Researcher: The target is a bacterial putative pterin-4-alpha-carbinolamine dehydratase: MSKLSERMSKPQPAGTPPLAQAKIDEYLKQVPGWEHRDGAIRKTYSFKNYYETVAFVNMVAWIAHREDHHPEMLMGYNKCQVAWNTHSVGGISMNDFICAAKIESLCLI

The starting minibinder is: RRKFFENYPVEAPPGSTLEELREVAEEVVRKYASPDVDYLNIFVEFGNKIRAFIYDTKTGELTLLEPQ

Structure prediction before any mutation:
């Protein structure tokens, strides 16, 4: 199976169900530090200062625009929580994990 | 009047090293840096990966964004 970060988000066909919990648990192993809570997969990133935090937010916004899949973000002075879910399926989809993995690729490669 | 930052998504070849990615970001700085903008955010895509650099116009520093 190819790395999640190398995959492209795709629109979910009408009636697509959300990922089952077993699949969510499996994919969480591929995105370290992400957790499934309150209807989304989430991770909080920390930075040295406000402008690095803003740069991160803009980078995530660019990924979201390119993938046509959008997160909720909660930013503070030096922290940003990113949360992905997929309203059209009523839960978590493959696209949520693809986008989380793309953010993780910033840190590893 | 003053701008906080501008965002520059750019591309580099797949398999680029970190040094090569920094050189791409430096070219963006040479081309676009302006005293009217405090920061340039440079998103270098190479294959299906991204590295982000921040250029601070006042200090002249180009820093790799590395979240904790």

Modeller: Every structure and effect here is predicted, and none is measured.

Researcher: With the starting design as our template, should the binder's F43R mutant bind the target worse?

Modeller: Yes, it is predicted to bind far worse. F43, on the binder's second strand, rests against the target's helical residues N58, M59 and W62. With arginine, the binder cannot be placed reliably. A charge is probably costly on this largely nonpolar patch.

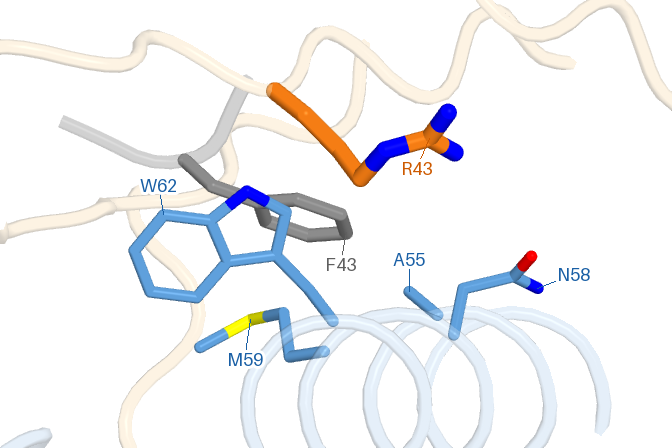
F43R beside target A55, N58, M59 and W62, with the old side chain gray, the new one orange and target residues blue. The close-ups each come from a single predicted structure, whose polar contacts are dashed; the description keeps to bonds found in a majority of the models.

Researcher: Does F4P tend to improve or spoil binding?

Modeller: Neither, in the predictions, so the template stands. The binder's loop residue F4 lies against target Y50, Y51 and V54, whereas proline makes no lasting contact. Binder I54 also loses target Y51, while binder I50 gains target M59. The ring appears dispensable.

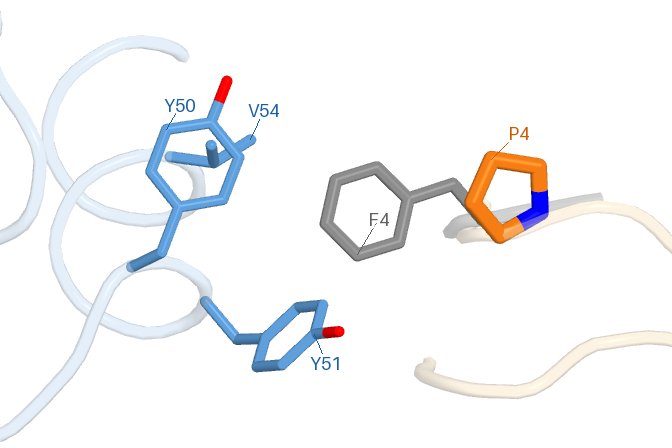
F4P with target Y50, Y51 and V54.

Researcher: What does F43Y do to affinity?

Modeller: It reduces predicted affinity. Tyrosine keeps the ring that meets target N58, M59 and W62, yet no dependable binding arrangement emerges. As with arginine, the site may object to extra length or polarity.

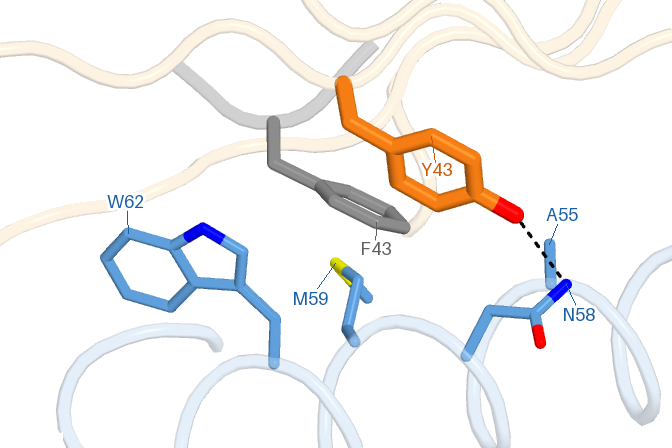
F43Y with target A55, N58, M59 and W62.

Researcher: Will the target be bound less tightly after N41S?

Modeller: No, about equally tightly as modelled, and N41 stays. On the binder's second strand, asparagine contacts target A55, which the shorter serine only grazes. Binder F5 gains target Y51 and A55, while binder N7 loses its hydrogen bond to target N58. These shifts may cancel out.

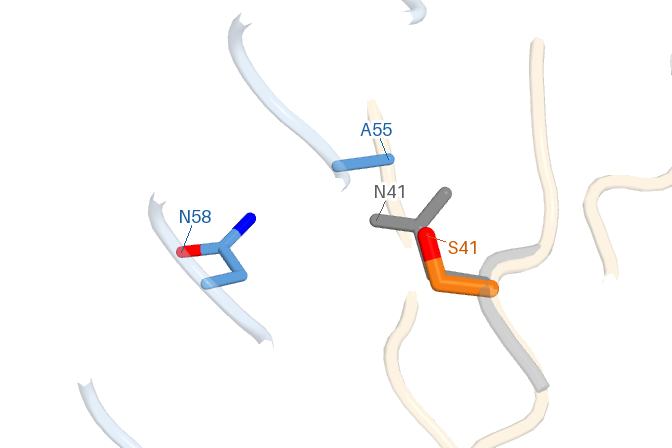
N41S with target A55 and N58.

Researcher: Should the L65F mutant bind worse than the template?

Modeller: Yes, weaker binding is expected. The binder's loop residue L65 nestles against target F47, E52 and F56. Phenylalanine leaves the binder's position uncertain, perhaps because a broad, rigid ring cannot fit where leucine does.

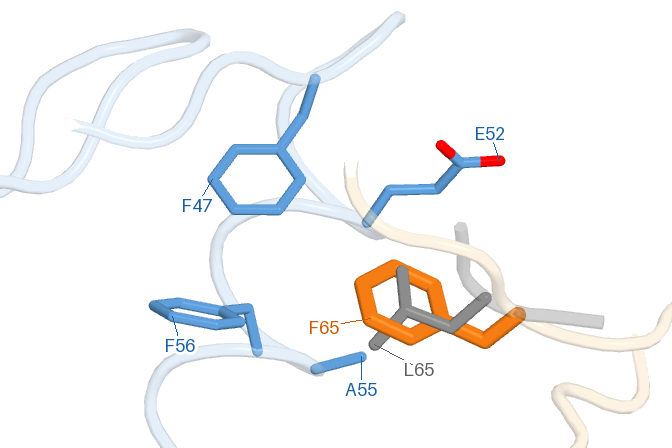
L65F with target F47, E52, A55 and F56.

Researcher: Does F5Q help or harm binding?

Modeller: It greatly improves predicted binding, and this mutant becomes the template. F5, on the binder's first strand, touches target V54 and N58. Glutamine keeps the V54 contact and hydrogen-bonds to the backbone of target Y51. That bond plausibly outweighs the one lost between binder N7 and target N58.

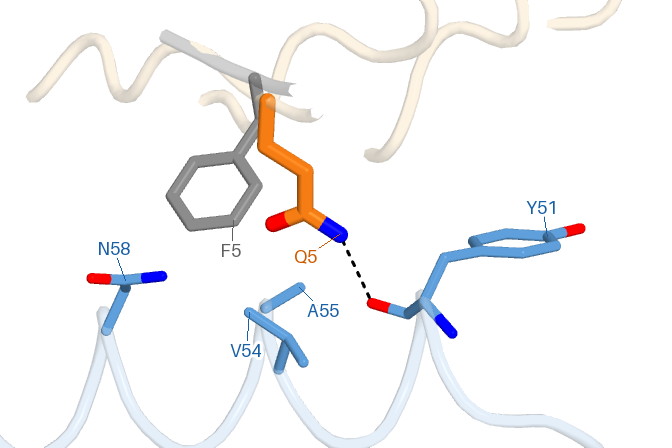
F5Q with target Y51, V54, A55 and N58.

Researcher: How does N41L affect affinity?

Modeller: Computed affinity falls sharply. Asparagine sits against target A55, but with leucine no trustworthy complex emerges. Since serine is tolerated in the earlier template, this position may need something small or polar.

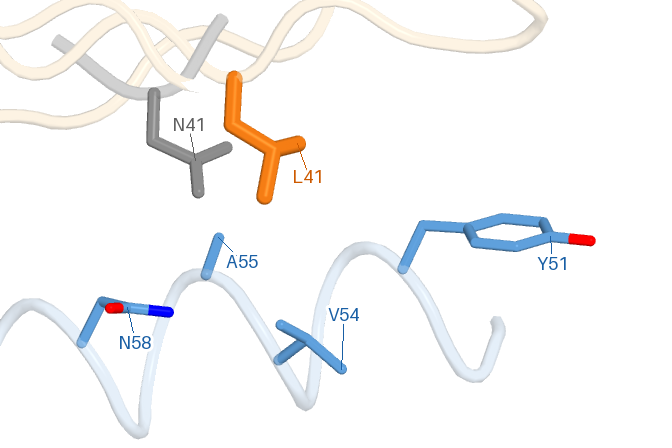
N41L with target Y51, V54, A55 and N58.

Researcher: Is the target held less tightly after A52L?

Modeller: No, more tightly by prediction, so the mutation joins the template. Alanine, on the binder's third strand, only brushes target L106, while leucine reaches target A55 and M59, probably filling a nonpolar gap. Its neighbours also engage target S105: binder K49 touches it, binder I50 forms a hydrogen bond to it through its own backbone, and binder R51 bonds to the serine's backbone.

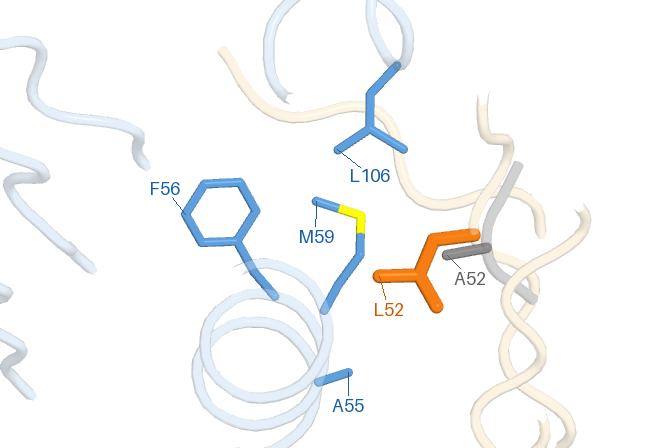
A52L with target A55, F56, M59 and L106.

Researcher: Should we expect the R51K mutant to bind worse than this template?

Modeller: No, it is expected to bind better, and it is carried forward. Arginine hydrogen-bonds to the backbone of target S105 and L108. Lysine keeps those bonds and adds target L106, so its compact charged tip may better suit the carbonyls at this helix end. Elsewhere, binder N48 gains a bond to the backbone of target E6, and binder I50 loses target I63.

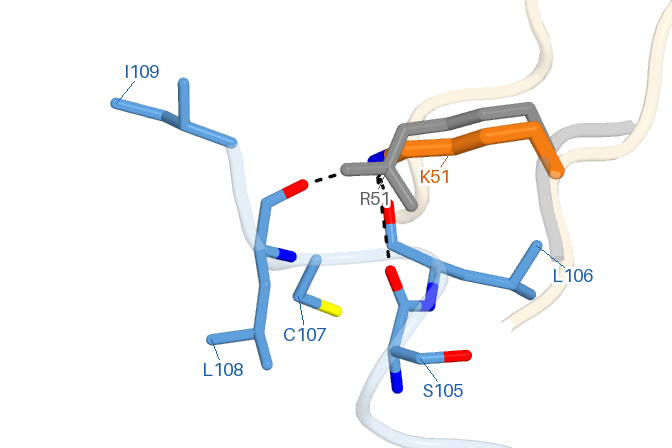
R51K with target S105, L106, C107, L108 and I109.

Researcher: Does L52V tend to strengthen or weaken binding?

Modeller: It seems to do neither in the predictions, so L52 stays. Valine keeps target M59 and trades target A55 for L106. Binder I50 regains target I63, and binder Q68 meets target K48. Either branched hydrophobic residue seems adequate here.

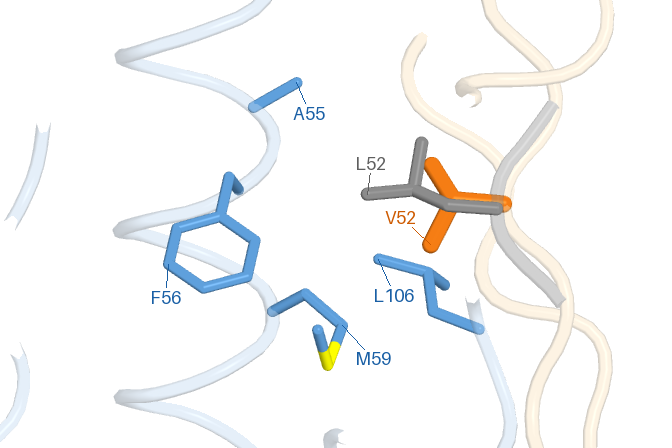
L52V with target A55, F56, M59 and L106.

Researcher: What happens to affinity with P67N?

Modeller: It is predicted to drop. Proline, in the binder's tail, sits against target Y45, F47 and L106, whereas asparagine only skims target Y45 and C107. The hydrogen bond between the backbones of binder Q68 and target S46 also disappears. Proline's compact, rigid ring may both fit this nonpolar patch and steady the tail.

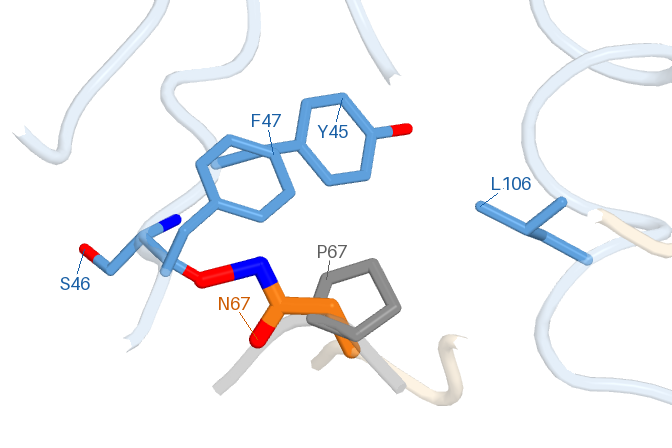
P67N with target Y45, S46, F47 and L106.

Researcher: Will F4M loosen the hold on the target?

Modeller: No, the modelled hold is about the same, and the template is unchanged. Methionine keeps target Y51 and V54 but gives up target Y50, and binder I54 loses target Y51. Together with proline's result, this suggests that binder position 4 contributes little.

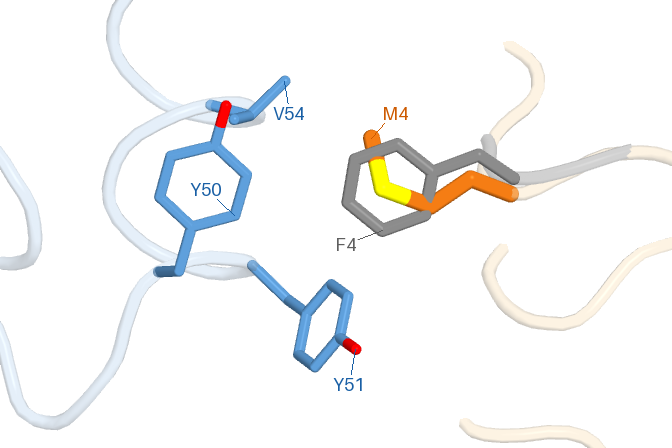
F4M with target Y50, Y51 and V54.

Researcher: Should the P67F mutant be a weaker binder than the template?

Modeller: Yes, far weaker by prediction. Phenylalanine retains proline's contacts with target Y45, F47 and L106 and adds F56 and C107. Binder I50 gains target I63, but binder K51 loses its bond to the backbone of target S105. The contacts alone do not explain so large a drop. As with asparagine, losing proline's shape and backbone constraint may matter.

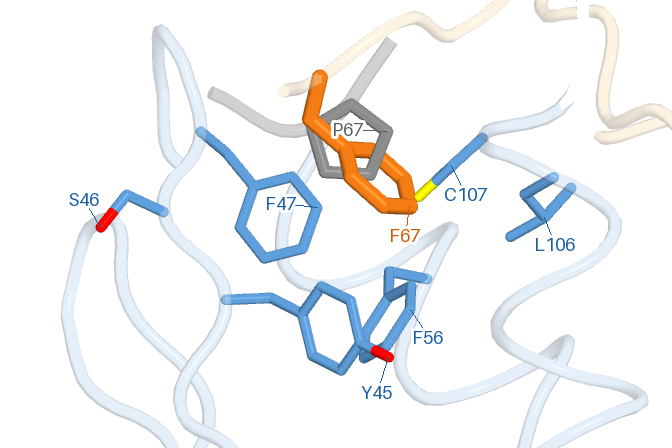
P67F with target Y45, S46, F47, F56, L106 and C107.

Researcher: Is N7L likely to improve or spoil binding?

Modeller: It spoils predicted binding. Both residues touch target N58 from the binder's first strand, and binder N41 even gains a hydrogen bond to N58, so the contacts give no clear cause. Leucine may simply be a poorer neighbour for that polar amide.

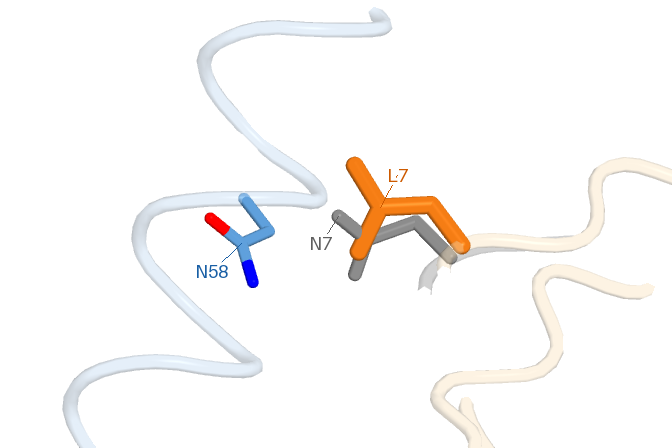
N7L with target N58.

Researcher: What does I50A do to affinity?

Modeller: It greatly reduces computed affinity. Binder I50 leans on target M59, and its backbone hydrogen-bonds to target S105. Alanine makes only glancing contact with target M59, S105 and L106. Binder P67 gains target F56 and C107, but that apparently cannot make up for the missing bulk and bond.

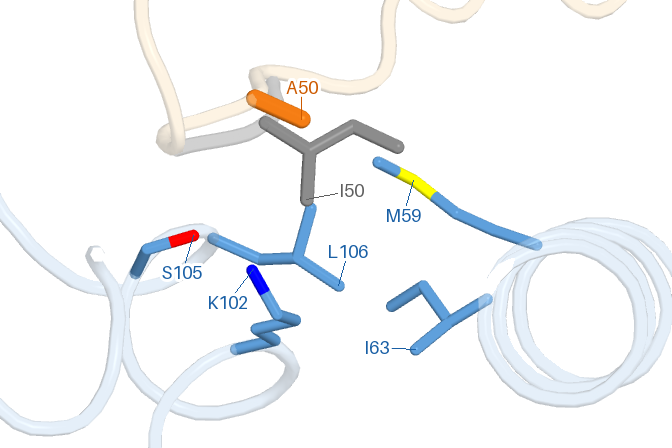
I50A with target M59, I63, K102, S105 and L106.

Researcher: Will binding be less tight after I50Y?

Modeller: No, it is predicted to be about as tight, so I50 stays. Tyrosine preserves the contact with target M59 and the bond to S105, and also reaches target I63 and K102. Binder P67 again gains target F56 and C107. The position seems to need enough bulk to engage M59, with no clear reward for more.

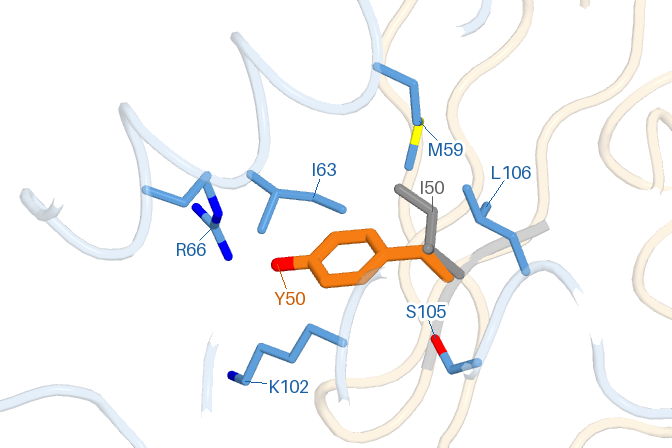
I50Y with target M59, I63, R66, K102, S105 and L106.

Researcher: Should the K51F mutant bind worse than the template?

Modeller: Yes, far worse in the predictions. Lysine's hydrogen bonds to the backbone of target S105, L106 and L108 give way to a contact with target C107. Binder I50 gains target I63 but loses M59 and its bond to S105, and binder Q68 loses its bond to target S46. A ring that cannot donate hydrogen bonds probably unsettles this part of the interface.

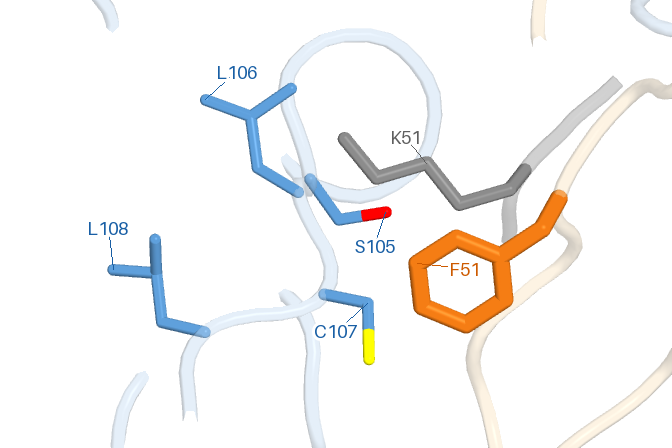
K51F with target S105, L106, C107 and L108.

Researcher: Which design comes out best overall?

Modeller: The one carrying F5Q, R51K and A52L, which is predicted to bind far better than the start, with a confidently modelled interface: RRKFQENYPVEAPPGSTLEELREVAEEVVRKYASPDVDYLNIFVEFGNKIKLFIYDTKTGELTLLEPQ

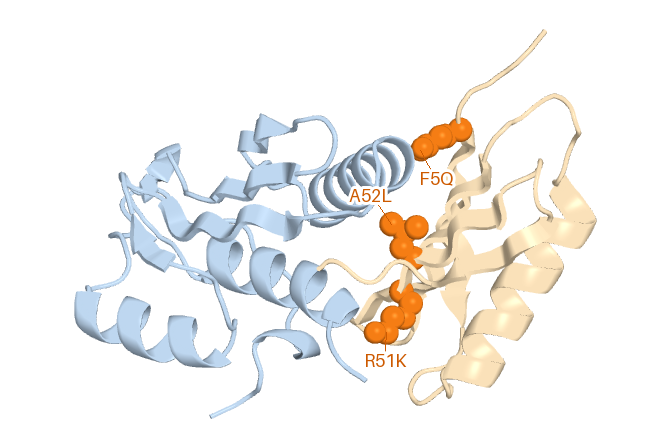
The whole final complex, with the target pale blue, the binder pale orange and side chains that differ from the start as orange spheres.

Researcher: What does this target want from a binder?

Modeller: The predictions favor a nonpolar centre around target A55, M59 and W62. On the binder, that means phenylalanine at 43, a substantial side chain such as isoleucine or tyrosine at 50, and leucine or valine at 52. Around that centre, they favor hydrogen-bond donors that reach the target's backbone: binder Q5 for target Y51, and binder K51 for target S105, L106 and L108. Near target F47, they prefer binder L65 and P67.

Binder position 4 is tolerant, while 7 does better with asparagine and 41 with asparagine or serine. The predictions argue against leucine at 7 or 41, arginine or tyrosine at 43, alanine at 50, asparagine at 67, and phenylalanine at 51, 65 or 67, even where the larger ring touches more of the target.